Shaping a nanobody against YdeE

A helical histidine, able both to pack against side chains and to hydrogen-bond with them, lay at the heart of the modelled site on YdeE, a transcriptional regulator from Bacillales. Every structure here was computed, and each effect reflects a model's appraisal of the interface, not a measurement.

The target sequence, possibly one domain of the protein: MMLLDDIEIVMKPEIKLVGYQAQASLNEDIQGNIVRNLRAKLKLDAPHVPNMKDAGMYLIQIYPDVEWTPDVVFTHIVAIEVQESQQIAEQMITHTVPAGRFIRFIHAGSEAEIDETYHAVNDWLVNNGYDEPRAFDMEHWAEAMLSGEEETQIQIYVPI

The starting nanobody, in which all changes were made: QVQLQESGGGLVQAGGSLRLSCAASGRTDGILAVGWFRKAPGKEREFVAAIYRSSGNTYYADSVKGRFAFSRDNAKNTVYLQMNSLKPEDTAVYYCVANTNPRSSLTTEKGYDYWGQGTQVTVSS

Predicted complex (target, then binder):
């Protein structure tokens, strides 16, 4: 569920990321566990990435400028933050999130419930005058959540 | 690619009850939530309720909270809306709807890609 008391406008500096990407529709991801598998692969490979800034993981979802259907292909990036962008393995990619303003939302609950949080996020955005199409969404998964040591609290950043 | 089949509408006196059904068929794997909108004469379509496929969590418009309740039969791929303590202002055409877009609003018409044909509910005073 979305924690209403934790909605915040924040200024984020430039974020340099290294990880994996995939082009997939929602239906393809549901059927093939594409993002989950990328996250699992990165969890194994991340300890070998030099200049890692922290052990948390990002998910960047980049949307095409087309009418939505669950078969529309979009970009999924699972990555870790590094101090300097560099490509360590041939299959890894680099991605840079520009410095900018975001609205930060908190998802508290299971990963299976995150779509409910996104619906609540989008309701909040419309009701508060942030109804312009956005080019991407960003999630941050802290190391403690990735290890299973704490309840899932995922930070969701919507660029404004 | 998704078909929604509604049933259970009808005429009922104020204070009575009805149960609406919505059966989904076709490519249902991408459905995130199934819900109901209603259109009363002279009013815009409005959100009534939704149930999430994966979690079973439910959301209700304030005007129906405590009176309407979801249940579901996963084996039949069907959701039910139990409507109790019905009022004349509940009179409307009720549409089953399905959401497939996580980047949408649950409570707006634009958030729903699939719509049933509608079923009339009439509550007499």
């Amino acid at each position: 569920m979305m924690l209403l008391d934790d909605i915040e406008i924040v200024m984020k500096p430039e974020i340099k990321l290294v990880g994996y990407q995939a082009q997939a529709s929602l239906n393809e991801d549901i059927q093939g566990n594409i993002v989950r598998n990328l996250r699992a692969k990165l969890k194994l490979d991340a300890p070998h990435v030099p200049n890692m800034k922290d052990a948390g993981m990002y998910l960047i979802q980049i949307y095409p400028d087309v009418e939505w259907t669950p078969d529309v292909v979009f970009t999924h990036i699972v990555a870790i933050e590094v101090q300097e962008s560099q490509q360590i393995a041939e299959q890894m990619i680099t991605h840079t999130v520009p410095a900018g303003r975001f609205i930060r939302f908190i998802h508290a609950g299971s990963e299976a419930e995150i779509d409910e949080t996104y619906h609540a996020v989008n309701d909040w955005l419309v009701n508060n005058g942030y109804d312009e199409p956005r080019a991407f969404d960003m999630e941050h998964w802290a190391e403690a959540m990735l290890s299973g040591e704490e309840e899932t609290q995922i930070q969701i950043y919507v660029p404004i | 690619q998704v078909q929604l089949q509604e049933s259970g509408g009808g005429l009922v006196q104020a204070g009575g009850s009805l149960r609406l059904s919505c059966a989904a068929s076709g490519r249902t794997d991408g459905i995130l939530a199934v819900g109901w909108f209603r259109k009363a004469p002279g009013k815009e379509r409005e959100f009534v309720a939704a149930i999430y496929r994966s979690s079973g969590n439910t959301y209700y418009a304030d005007s129906v909270k405590g009176r309407f309740a979801f249940s579901r039969d996963n084996a039949k791929n069907t959701v039910y809306l139990q409507m109790n303590s019905l009022k004349p202002e509940d009179t409307a055409v009720y549409y089953c709807v399905a959401n497939t877009n996580p980047r949408s609003s649950l409570t707006t018409e634009k958030g729903y890609d699939y719509w049933g044909q509608g079923t009339q509910v009439t509550v007499s005073s």

At the outset, all three binding loops reached that histidine, H119. CDR2 also met the target's E113 and E116, CDR3 stretched between its W68 loop and D123, and R27 of CDR1 formed a salt bridge with its D71.

1. The first design combined V34I in CDR1 with S105P in CDR3. The valine had no lasting target contact, and the serine hydrogen-bonded to target D123. The pair ranked better than the start and became the reference, the best design so far and the base for further changes. P105 packed against target N122 and D123, while binder P102 gained packing with target L26 and D115, although hydrogen bonds to target E113 and N122 were lost. Proline may have stiffened CDR3 in a useful shape, but I34, still off the interface, could also have contributed.

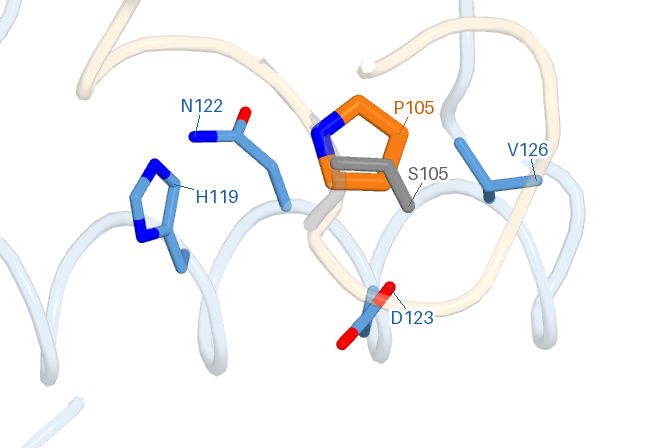
S105P beside target N122 and D123, with the old side chain gray, the new one orange and target residues blue. These views use one predicted model apiece and draw its polar contacts as dashes; the text counts only contacts that most of the models share.

2. T100I and L106S altered CDR3, where the threonine grazed target P70 and the leucine lay against H119, its backbone bonded to D123. This design ranked worse than the reference. I100 engaged target W68 and P70, and S106 added a hydrogen bond to target D123, but binder P102 lost its packing with L26 and D115. That loss may have outweighed the new contacts.

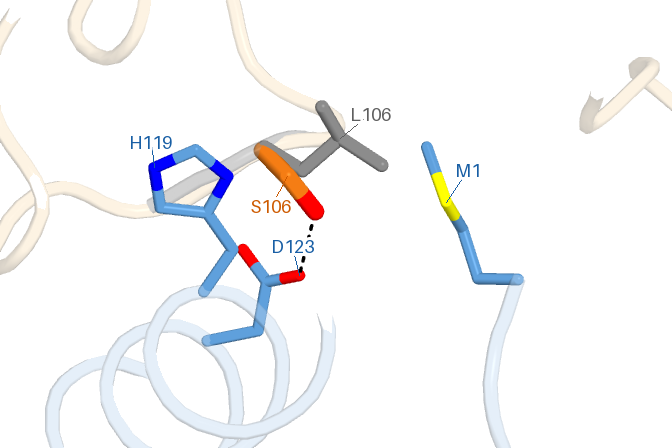
L106S with target M1, H119 and D123.

3. N101S and R103H came next, also in CDR3. The asparagine rested on target W68 with a backbone bond to H119; the arginine hydrogen-bonded to target Q61 and Y63 and lay against W68 and Y118. The changes were predicted to be strongly deleterious. S101 kept its predecessor's partners, whereas H103 retained target Y63 and W68 but lost Q61 and Y118. Arginine's reach may have mattered, though neither change was tested alone.

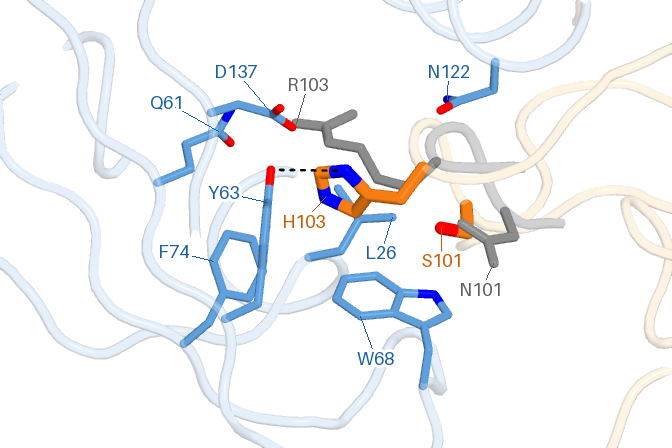
R103H and N101S near target Q61, Y63 and W68.

4. In CDR2, Y52F and S55M replaced a tyrosine that packed against target E116 and H119, hydrogen-bonding to the latter, and a serine bonded to E116. The design ranked far worse. It could not be placed reliably on the target, so its contacts were unknown. Both changes removed hydroxyls, which this polar patch probably favored.

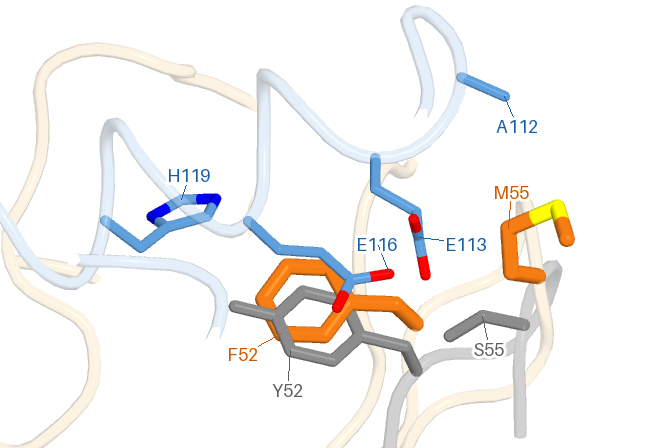
Y52F and S55M with target E113, E116 and H119.

5. L32Y, N57S and N99K changed CDR1, CDR2 and CDR3 respectively. The leucine leaned on target H119, while binder N57 and N99 packed and hydrogen-bonded with target E116 and H119 in turn. The combination was predicted to be highly deleterious, and no dependable binding geometry emerged. The larger tyrosine and lysine may have crowded the histidine, or serine may have fallen short of the glutamate.

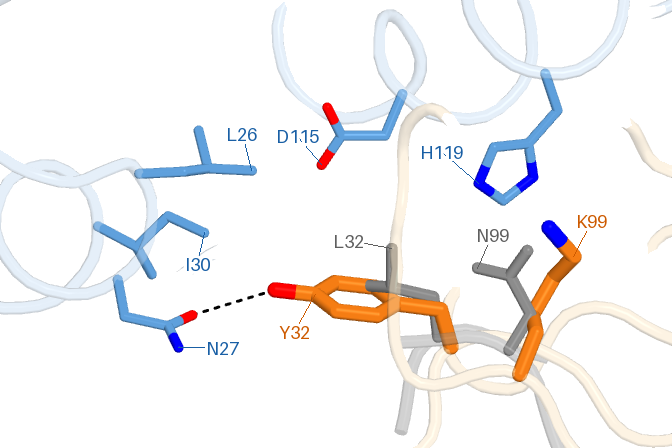
L32Y and N99K near target L26, D115 and H119.

6. Y52R and N57I exchanged the CDR2 tyrosine lying on target E116 and H119 and the asparagine bonded to E116. This pair ranked far below the reference, with its placement uncertain. Arginine might seem suited to an acidic surface, but its charge apparently could not offset losing the aromatic ring and the neighboring amide.

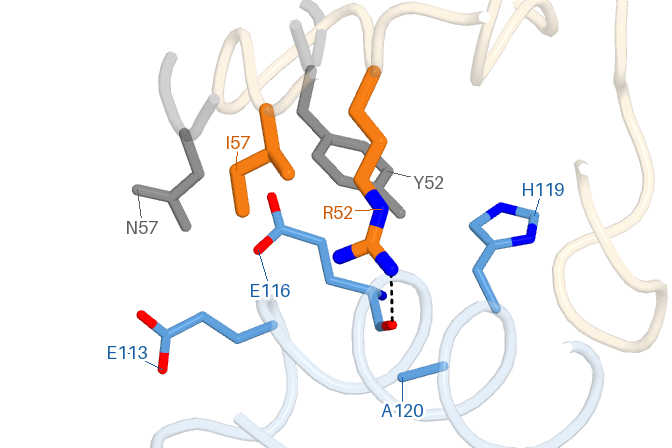
Y52R and N57I beside target E113, E116 and H119.

7. R103S and S104R moved the CDR3 arginine along by one position. It had contacted target Q61, Y63, W68 and Y118, while the serine only brushed Y118, H119 and N122. The predicted effect was severely deleterious. No trustworthy complex was obtained, but the result suggested that side-chain position mattered beyond the loop's net charge.

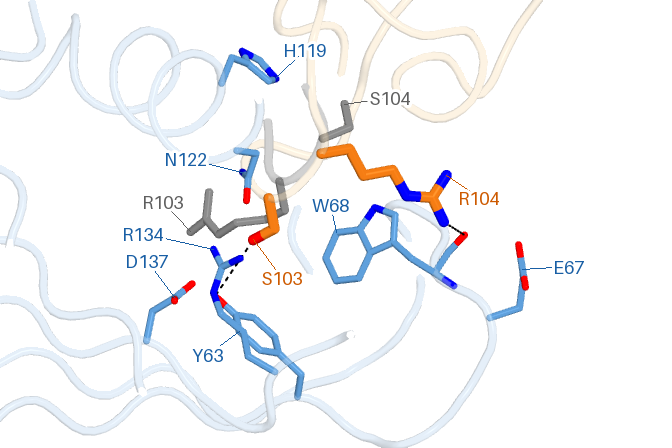
R103S and S104R with target Y63, W68 and N122.

8. P102V, R103T and L106A replaced the CDR3 proline nestled against target L26, W68 and D115, the arginine reaching Q61 and Y63, and the leucine on H119. The design ranked far worse and had no clear docking position. Lost loop rigidity and shorter side chains at 103 and 106 were plausible causes that could not be separated.

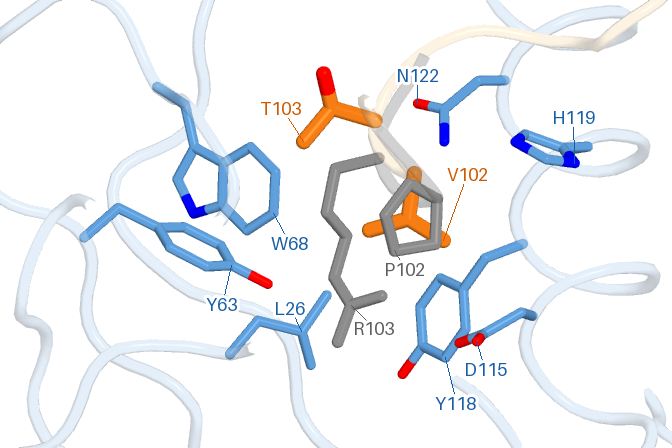
P102V and R103T laid onto the reference pose, near target L26, W68 and D115.

9. S55G in CDR2 accompanied P105I and T108L in CDR3. The serine bonded to target E116, the proline sat against N122 and D123, and the threonine skimmed D123 and V126. Together they were predicted to be strongly deleterious, leaving the binding mode unresolved. Removing a hydrogen bond and proline's backbone restraint could have been responsible.

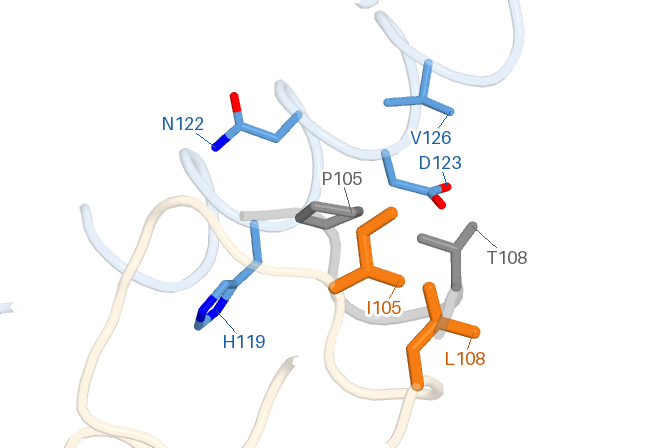
P105I and T108L beside target N122, D123 and V126.

10. R103F, P105V and T107Y all fell in CDR3. The arginine bonded to target Q61 and Y63, the proline covered N122 and D123, and the threonine held D123 through packing and hydrogen bonds. This design ranked far worse. F103 packed against target Y63, W68 and R134 without hydrogen bonding. At target D123, V105 still packed, but Y107 made only glancing contact and binder L106 lost its backbone bond. Packing seemed a poor substitute for these polar interactions.

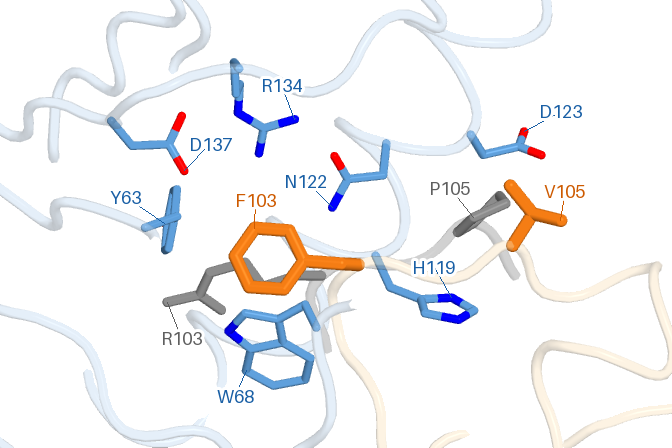
R103F and P105V with target Y63, W68, D123 and R134.

11. L32W and S55N enlarged the CDR1 leucine on target H119 and the CDR2 serine bonded to E116. The pair was predicted to be very deleterious. With no reliable arrangement to inspect, crowding against the helix remained only a guess.

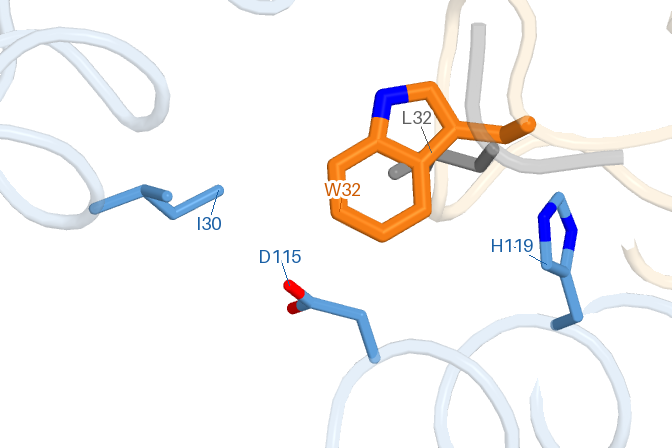
L32W near target I30, D115 and H119.

12. S104T, T108N and E109P changed lightly engaged CDR3 positions. The serine brushed target Y118, H119 and N122, the threonine grazed D123 and V126, and the glutamate had no stable partner. The design ranked better, and all three changes entered the reference. The new residues were just as peripheral. Binder N57 regained its hydrogen bond to target E113, but it had also done so in designs 2 and 3, so the contacts did not explain the gain.

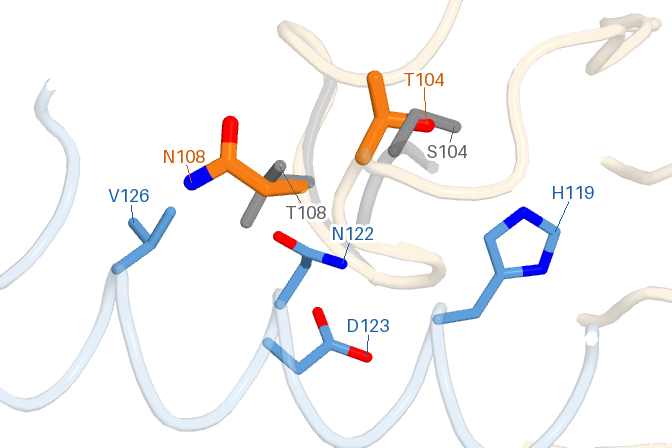
S104T and T108N with target H119, N122, D123 and V126.

13. L32H in CDR1 was joined by R103I and L106I in CDR3. In the new reference, these positions respectively packed against target H119, lay on Y63 and W68, and made a backbone bond to D123. The result ranked far worse, without a credible placement. Beta-branched isoleucines may have distorted CDR3, or the more polar histidine may have suited position 32 poorly.

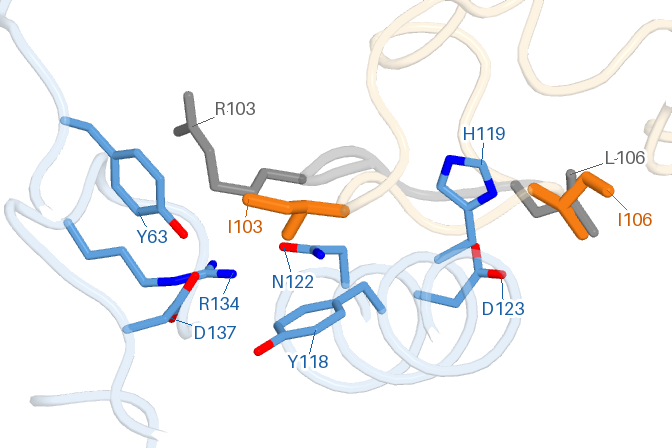
R103I and L106I laid onto the reference pose, near target Y63, H119 and D123.

14. G30F and R53W introduced aromatics at a CDR1 glycine that scarcely reached target N27 and P70 and a CDR2 arginine with no persistent contact. They were predicted to be beneficial, and both were kept. F30 packed against target T69, P70 and D71, while W53 stayed off the interface. Binder D29 gained a hydrogen bond to target N27, though close to the like-charged D71, and binder Y59 met target M1. Filling space beside the target loop was a likely benefit, but an indirect role for W53 could not be excluded.

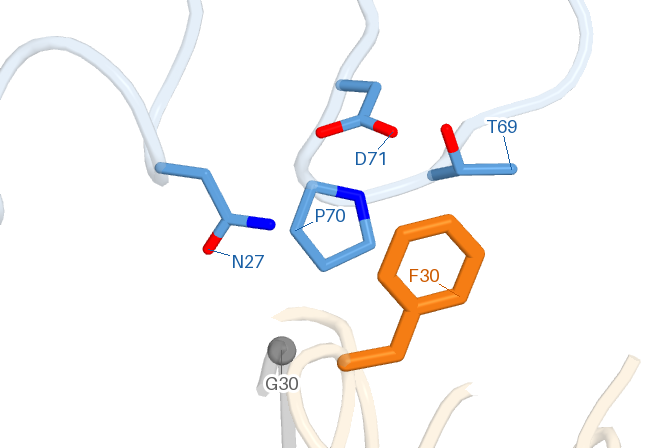
G30F beside target N27, T69, P70 and D71.

15. Y52R and S55G in CDR2 were combined with L106G in CDR3. The tyrosine and leucine had packed against target H119, and the tyrosine and serine had engaged E116. The design ranked far worse, and its position on the target was indeterminate. It probably lost support around the helix, and the glycines may have loosened both loops.

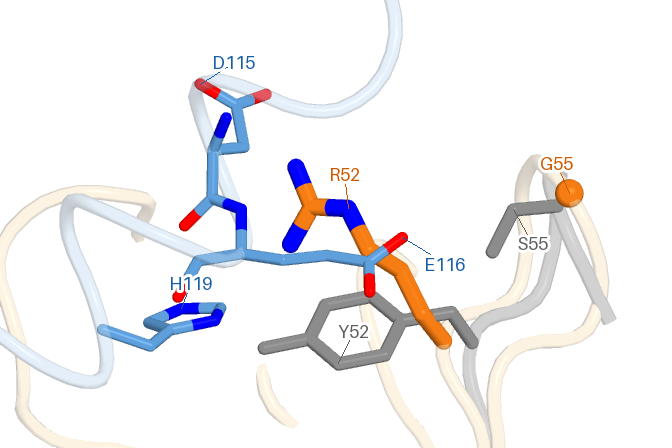
Y52R and S55G laid onto the reference pose, near target D115, E116 and H119.

Design 14 was the best overall, carrying G30F, V34I, R53W, S104T, S105P, T108N and E109P. It ranked far better than the start, and its interface was predicted with confidence.

Its sequence: QVQLQESGGGLVQAGGSLRLSCAASGRTDFILAIGWFRKAPGKEREFVAAIYWSSGNTYYADSVKGRFAFSRDNAKNTVYLQMNSLKPEDTAVYYCVANTNPRTPLTNPKGYDYWGQGTQVTVSS

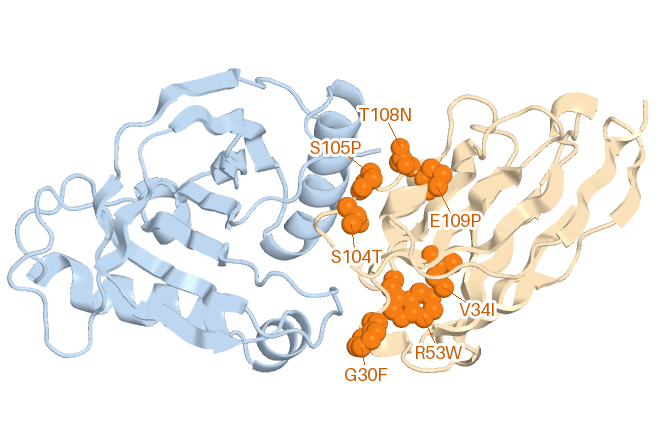
The final complex, with the target pale blue, the binder pale orange and side chains that differ from the start as orange spheres.

The predictions favored a binder that surrounded target H119 with leucines at 32 and 106, tyrosine at 52 and asparagine at 99, and met target E116 with the neutral hydrogen-bonding groups of S55, N57 and Y59. In CDR3, they favored N101 and P102 against target W68, a long arginine at 103 beside target Y63, and proline at 105 and threonine at 107 against target D123. Room for improvement appeared mostly at the margins, including an aromatic at binder position 30 beside target P70.

The predictions argued against stripping hydroxyls from CDR2, adding bulk at binder position 32, or replacing binder Y52, R103 or L106, since every design that did so ranked worse. Because changes always came in groups, these patterns were better supported than a verdict on any single substitution.